# Mutations in a nanobody against a Levilactobacillus zymae sugar-phosphate isomerase

Target, an RpiB/LacA/LacB family sugar-phosphate isomerase from Levilactobacillus zymae: MLKVIVGADRLGAELKDQVRRHLLAQGIIVQDVTPDNEFDYFRAGYEVGRGVVSGEFKRGFIFGSTGMGESIVANKYAGVYCALCESTKSARLARELNNANVLALGSRLVTPDLANEMVDLFMTTPFNQGAAEDPSLDVNFKHAQATERQIVAEQQKNSTN

Starting nanobody (VHH): EVQLQASGGGLVQAGGSLRLSCAASGRTSSNAIMAWFRQAPGKEREFVTAIFWSRGSASYTDSVKGRFTISRDNAKNTVYLEMNSLKPEDTAVYYCATPEMSLDINISSPSAYKYWGQGTQVTVSS

The two are predicted to dock like this:
């Protein structure tokens, strides 16, 4: 059974609920980590990021007024690749080129209809479907992961007592 | 269940135009992707084009780029294929299809699609 994780701050909550209904209508299980619509963007980004980095969810969606705070917080998790997008083209390319696993959206930036289309593209677009045409995408993603591991190691050294 | 009905095929001379329609009915019309495939006699089904739920991005196989245009009327739950500058090699039965929603759909693969219309014949004479 296909499942996704969603979360929003107060200002993105209505857009989240509209996208959640859209996904439910397609038979997708939706774990909503901010169901009471009383959360801030720190909590939404944290909980969605945690669900993706744990491996329980392959895709996450976070919603705010702009989505910027949510994307910043979620991206603090090693293994989360959150893309803040405003268009169907950017949502598709985030998957195709960069293997993004979390999409951030802003209720001030996109309509519910546009958000639903962006979400459908983000769900359905494979990473590197054109790999036969551009093998550098796999190499670049591996380099990004290696860079991420280096950053994590540096941060762990800096946090020793 | 989703039911798909393709129509609009016919006989046309090379250089001519046709407009195909695919009407969807049955279960809710919330399918994210609608696609056209075609099958010439003795050949396998091949991808022609697909469009996402809204008037978002469309994808085309190289041989039809610039000649075919896919569009969707959400109010009528109908997808259209405008075919211009038709060539004899466009002769085929044209099928519309929609997938079951999943991650990372290969839109050009017939195996990604669960629901298929019966098809409509397009014949382009030289």
């Amino acid at each position: 059974m296909l499942k996704v994780i969603v979360g929003a701050d107060r200002l993105g909550a209505e857009l989240k609920d509209q996208v959640r209904r859209h996904l439910l209508a397609q038979g997708i299980i939706v774990q909503d980590v901010t169901p009471d619509n009383e959360f801030d963007y720190f909590r939404a980004g944290y909980e969605v990021g945690r669900g993706v980095v744990s491996g329980e969810f392959k895709r996450g969606f976070i919603f705010g007024s702009t989505g910027m705070g949510e994307s910043i917080v979620a991206n603090k998790y090693a293994g989360v690749y959150c893309a803040l997008c405003e268009s169907t083209k950017s949502a598709r390319l985030a998957r195709e080129l960069n293997n993004a696993n979390v999409l951030a959206l802003g209720s001030r930036l996109v309509t519910p209809d546009l958000a639903n289309e962006m979400v459908d593209l983000f769900m359905t677009t494979p990473f590197n479907q054109g790999a036969a045409e551009d093998p550098s995408l796999d190499v670049n993603f591996k380099h990004a992961q290696a860079t991420e591991r280096q950053i994590v190691a540096e941060q762990q050294k800096n946090s020793t007592n | 269940e989703v039911q798909l009905q393709a129509s609009g095929g016919g006989l046309v001379q090379a250089g001519g135009s046709l407009r195909l329609s695919c009407a969807a009915s049955g279960r809710t019309s919330s399918n994210a992707i609608m696609a056209w495939f075609r099958q010439a006699p003795g050949k396998e089904r091949e991808f022609v084009t697909a469009i996402f739920w809204s008037r978002g991005s469309a994808s085309y196989t190289d041989s039809v780029k610039g000649r075919f245009t896919i569009s969707r009327d959400n109010a009528k739950n109908t997808v259209y294929l405008e075919m211009n500058s038709l060539k004899p090699e466009d002769t085929a039965v044209y099928y519309c299809a929609t997938p079951e929603m999943s991650l990372d759909i290969n839109i050009s693969s017939p195996s990604a699609y669960k629901y298929w219309g019966q098809g409509t014949q397009v014949t382009v004479s030289s």

In the starting model, the binder's CDR3 lay against the target's helical M123 and T124, its basic K58, R59 and R95, and nearby L2, I28 and P126. CDR1 and CDR2 met the same helix at target D120, L121 and T124. Numbering runs sequentially along each chain and follows no antibody scheme.

All structures here were modeled, so every effect on binding is a prediction and none a measurement. Each mutant was made from, and compared with, the best design up to that point, called the parent.

## The CDR3 tip

L103K was predicted to impair binding severely. The binder's L103 had packed among target L2, K58, R59 and M123, and with lysine there the model found no reliable pose. Placing a positive charge beside two basic residues, in a spot suited to a hydrocarbon side chain, was the likely cost.

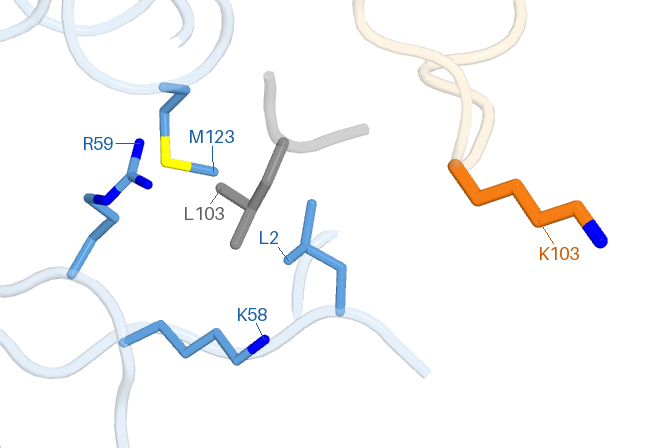
L103K laid onto the parent's pose near target L2, K58, R59 and M123, with the old side chain gray, the new one orange and target residues blue. In every panel, a dashed line is a polar contact in that particular model; some don't hold up in repeat predictions, and the text doesn't count them.

G56Y/I105N was a far poorer predicted binder. G56 in CDR2 had only grazed target E117, while I105 both packed on target T124 and made a backbone hydrogen bond to it. The mutant could not be placed with confidence. Either the bulky tyrosine or the polar asparagine could have been responsible.

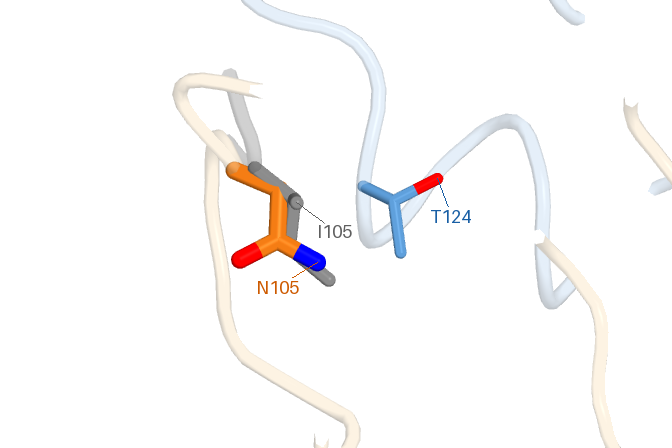
I105N beside target T124.

L103Q/I105M was computed to be strongly unfavorable, and no dependable complex emerged. Glutamine brought a polar amide to the leucine's site by target L2 and M123, and methionine replaced the branched side chain on target T124 with a more flexible one. Their effects could not be separated, and the starting design remained the parent.

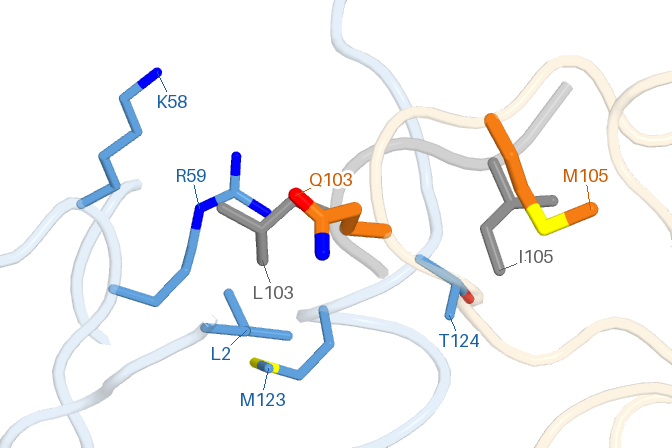
L103Q/I105M overlaid on the parent's pose, with target L2, K58, R59, M123 and T124.

## CDR2 and the neighboring loops

S54A/P99A was a much better predicted binder and became the parent. S54 in CDR2 had brushed target D113 and E117; the pose now shifted, and A54 packed on target A25 and Q26. Binder R55 gained packing on target H22 and A25, and binder F52 left target L121 and gained T124. In CDR1, A32 and I33 lost their contacts with target D120 and T124.

A small methyl group plausibly suited the helix surface at target A25. Position 99 in CDR3 had no steady target contact in either form, but removing a proline can change how a loop sits, so neither mutation could be credited alone.

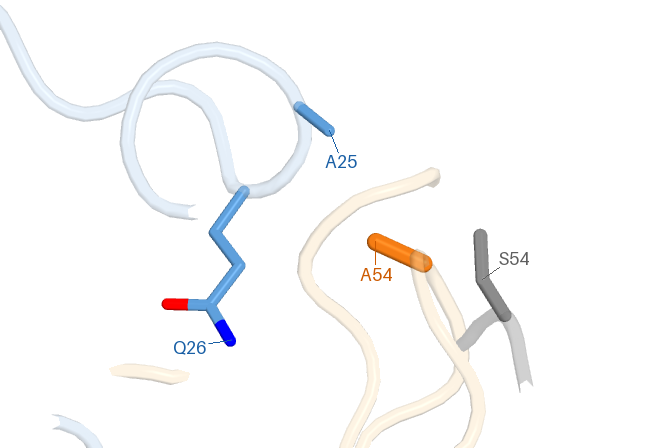
S54A with target A25 and Q26, the old binder laid onto the new pose.

On this new parent, L103K was again far inferior by the score. The leucine had kept its place among target L2, K58, R59 and M123 through the shift, and lysine once more left the pose uncertain. The same result in two backgrounds suggested that the problem lay in the local chemistry.

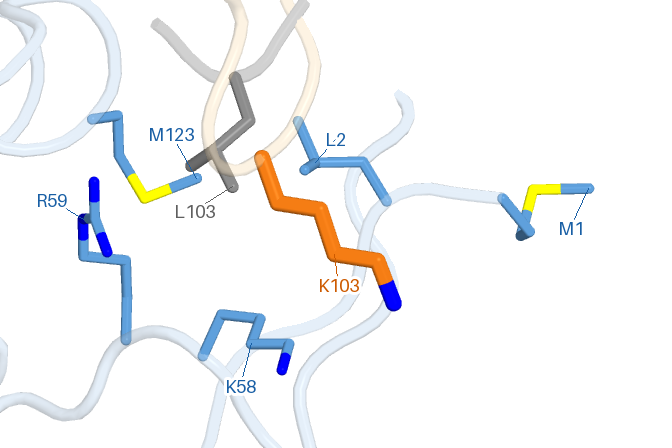
L103K among target M1, L2, K58, R59 and M123.

F52A/S57D was predicted to impair binding greatly. In the parent's CDR2, F52 packed on target D120 and T124, and S57 hydrogen-bonded to D120. The mutant had no trustworthy pose. Alanine removed the aromatic ring and aspartate put a negative charge next to an acidic target residue, either of which could have disrupted this patch.

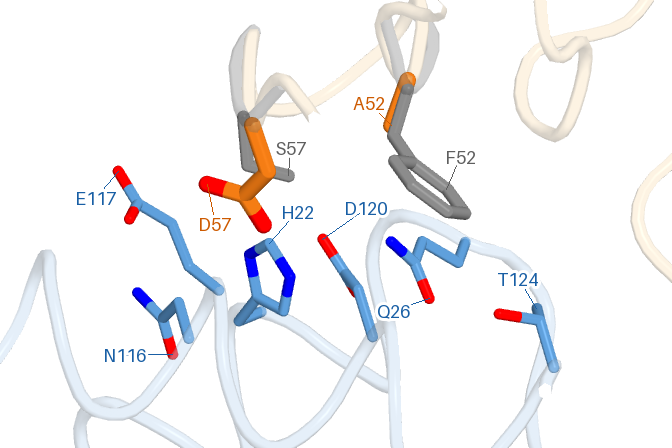
F52A/S57D laid onto the parent's pose near target E117, D120 and T124.

S30K/S59R proved a much poorer predicted binder. S30 in CDR1 had lightly touched target A25 and Q26, whereas the lysine made no steady contact. At binder position 59 in CDR2, arginine turned a faint contact with target L121 into packing, and binder R55 gained a hydrogen bond to target H22.

However, binder F52 and S57 both lost their contacts with target D120, and binder A54 left target A25. The new contacts apparently did not compensate for those given up.

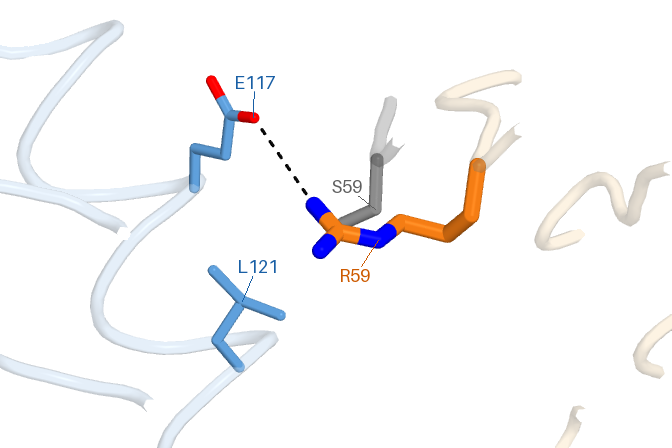
S59R beside target E117 and L121.

## CDR3 along the end of the helix

N106S was computed to be favorable and was carried forward. Both asparagine and serine made a backbone hydrogen bond with target T124 and packed on target P126. A smaller polar side chain may have fitted this stretch of CDR3 more easily, but the unchanged contacts did not explain the gain.

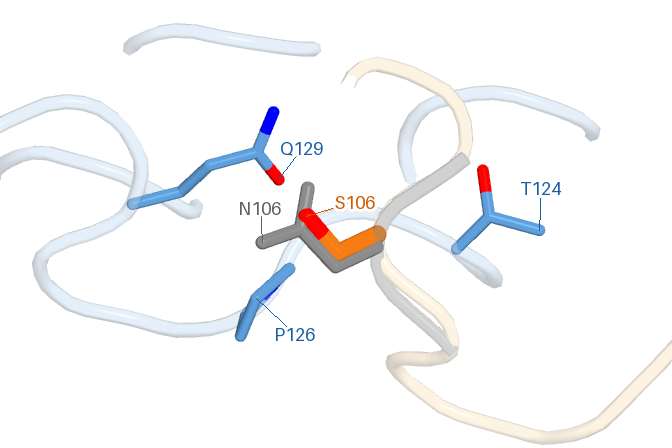
N106S with target T124, P126 and Q129.

D104V was far inferior by the score. The binder's D104 had formed salt bridges with target R59 and R95, made a backbone hydrogen bond with M123 and packed on P126. Valine offered no charge to pair with the arginines, which probably explained why the model could not settle on a pose.

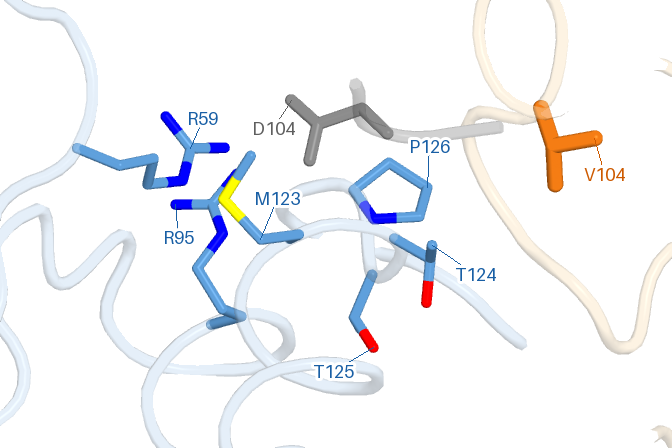
D104V overlaid on the parent's pose, with target R59, R95, M123 and P126.

S59N/L103F was predicted to impair binding substantially. Asparagine lost the serine's marginal contact with target L121. Phenylalanine kept all the leucine's partners and also reached target V4, yet binder A54 and R55 came away from target A25, and binder S106 lost its backbone bond to target T124. The larger ring may have nudged the binder out of position, though S59N could also have contributed.

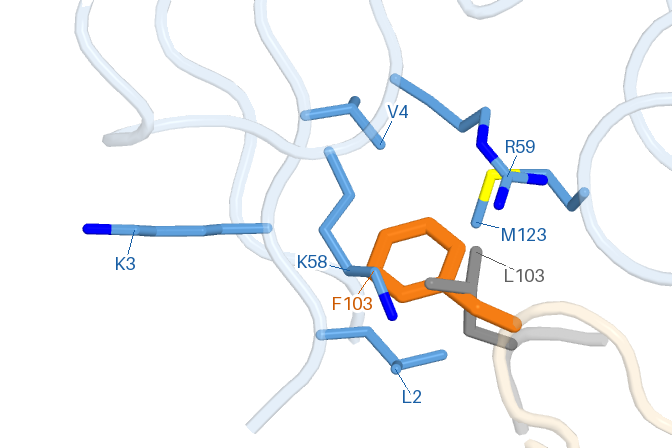
L103F among target L2, V4, K58, R59 and M123.

D104I gave a far poorer predicted binder, with no reliable placement on the target. Isoleucine had more hydrocarbon surface than valine to offer target P126, but it was equally unable to replace the aspartate's salt bridges to target R59 and R95.

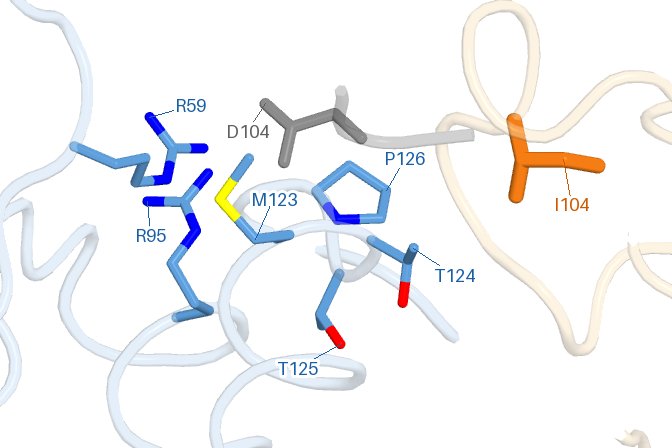
D104I laid onto the parent's pose near target R59, R95, M123 and P126.

D104T was also computed to be highly unfavorable, and its pose was unresolved. Threonine can accept a hydrogen bond from arginine, but it is neutral. Together the three substitutions pointed to a need for negative charge opposite target R59 and R95. All three were also beta-branched, so strain on the loop backbone could not be excluded.

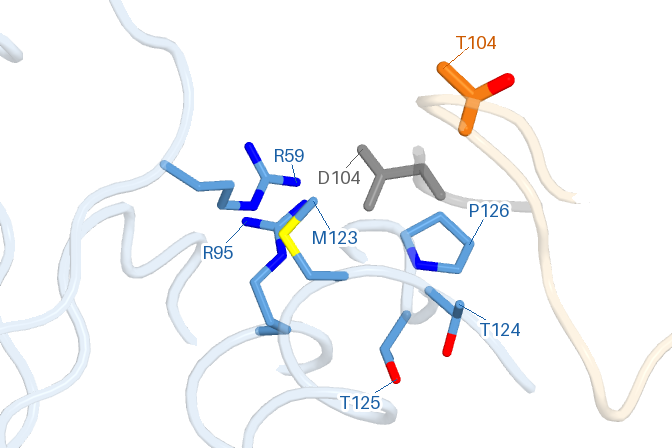
D104T superposed on the parent's pose, with target R59, R95, M123 and P126.

M101Q/L103W was markedly inferior by the score and yielded no credible complex. The binder's M101 had packed on target M123 and T124, and glutamine made that contact polar. Tryptophan may have been too large for the leucine's site by target L2, K58 and R59, but neither mutation was tested alone.

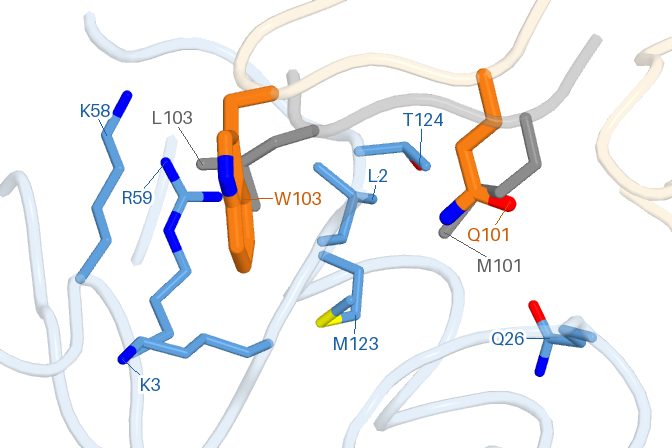
M101Q/L103W near target L2, K58, R59, M123 and T124.

## CDR1 and CDR2 beside the target helices

F52Y was predicted to impair binding sharply. The phenylalanine had packed on target D120 and T124, and adding a single hydroxyl left the model without a dependable pose. That suggested a close fit around the ring, with little room for an extra atom or no suitable partner for a buried polar group.

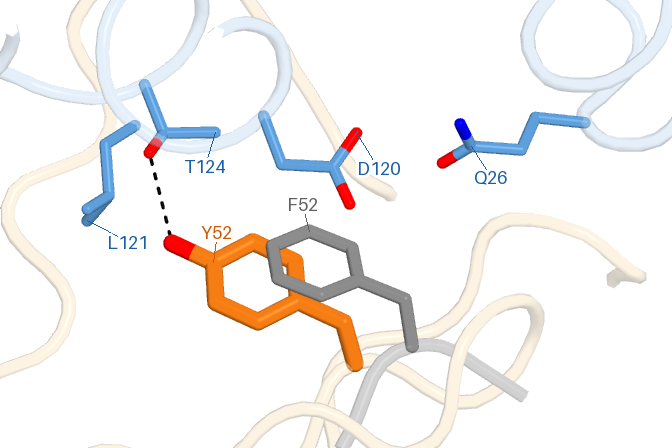
F52Y with target Q26, D120, L121 and T124.

N31R was superior by the score and joined the parent. This CDR1 position made only glancing contact with target Q26, whether it held asparagine or arginine. A long, charged side chain is easily accommodated at a solvent-exposed edge, but the contacts gave no clear reason for the improvement.

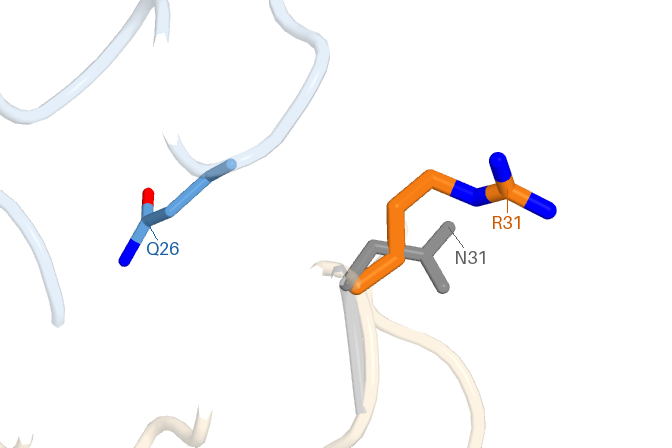
N31R beside target Q26.

S57Y/I107T was a much poorer predicted binder. Tyrosine traded the serine's hydrogen bond to target D120 for packing on target E117 and L121. In CDR3, threonine made no steady contact where I107 had packed on target T124.

Binder R31 gained packing on target Q26, and binder R55 formed a salt bridge with target D113. Meanwhile binder A54 and R55 lost target A25, and binder S106 lost its backbone bond to T124. The losses seemed to outweigh the gains, although they could not be assigned to one mutation.

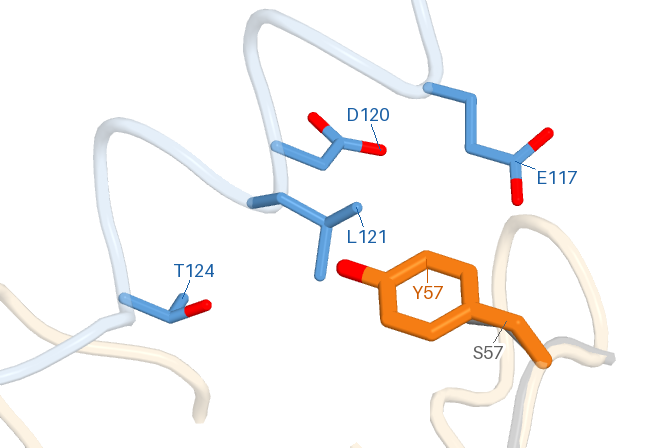
S57Y with target E117, D120, L121 and T124, the old binder laid onto the new pose.

A54Y/S59L was computed to be very unfavorable. Tyrosine kept the alanine's contacts with target A25 and Q26 and added H22, while leucine packed on target L121, which the serine had only grazed. Binder R31 and F52 gained packing on target Q26 and L121 respectively, and binder R55 exchanged target A25 for a salt bridge with D113.

The hydrogen bonds from binder S57 to target D120 and from binder S106 to target T124 were both lost. Added bulk in CDR2 may have pushed the binder away from the position that allowed them.

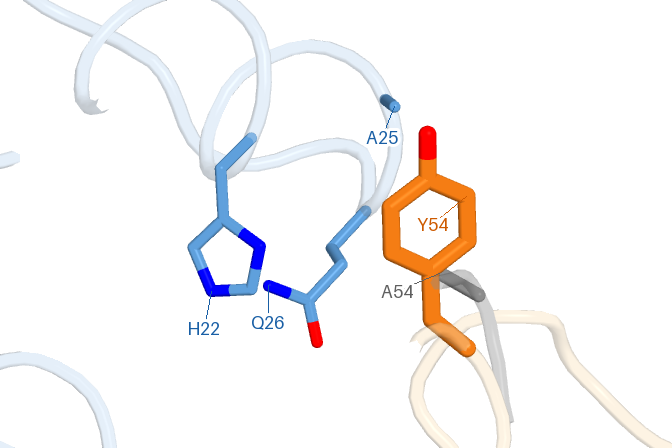
A54Y with target H22, A25 and Q26.

R31K/S57N was far inferior by the score. The lysine packed on target G27, whereas the arginine had skimmed Q26, and the asparagine hydrogen-bonded to target D120 just as the serine had. These modest contact changes did not account for so large a drop, and the parent was kept.

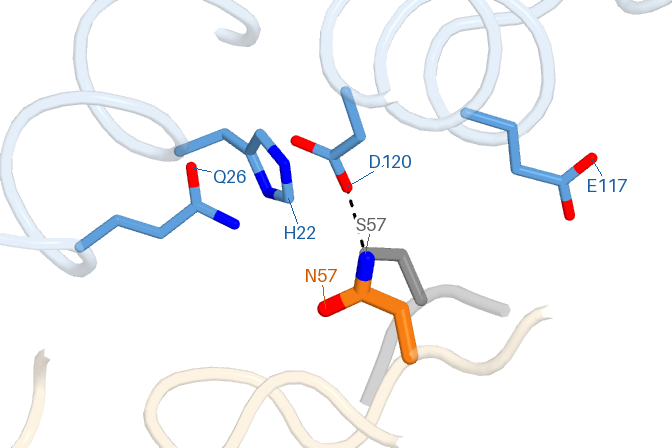
S57N near target H22, Q26, E117 and D120.

## The whole interface

The best design carried N31R/S54A/P99A/N106S. It was a far better predicted binder than the starting nanobody, and its interface was modeled with confidence.

Its sequence: EVQLQASGGGLVQAGGSLRLSCAASGRTSSRAIMAWFRQAPGKEREFVTAIFWARGSASYTDSVKGRFTISRDNAKNTVYLEMNSLKPEDTAVYYCATAEMSLDISISSPSAYKYWGQGTQVTVSS

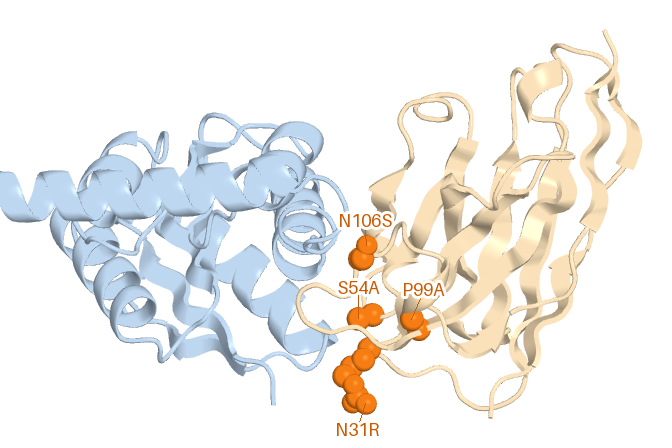
The final complex, with the target pale blue, the binder pale orange and the side chains that differ from the start as orange spheres.

In CDR3, the predictions favored a medium-sized aliphatic side chain, leucine, at 103 among target L2, K58, R59 and M123, and aspartate at 104 against target R59 and R95. Binder residues 104 to 106 made backbone hydrogen bonds to target M123 and T124, with serine preferred over asparagine at 106. Nonpolar M101, I105 and I107 covered target T124, although these were only ever changed in double mutants.

In CDR2, the predictions favored phenylalanine at 52 on target D120 and T124. The best design also had a small serine at 57 bonded to target D120, and A54 and R55 against target A25, an arrangement that arrived with S54A/P99A. At the CDR1 edge, arginine was preferred to asparagine at 31.

The clearest things to avoid were lysine at binder position 103, neutral branched residues at 104 and tyrosine at 52. Double mutants that enlarged 54, 57 or 59, or put an aromatic ring at 103, also fared badly. The predictions favored keeping the close fit at target A25, D120 and T124 over adding contacts at its expense.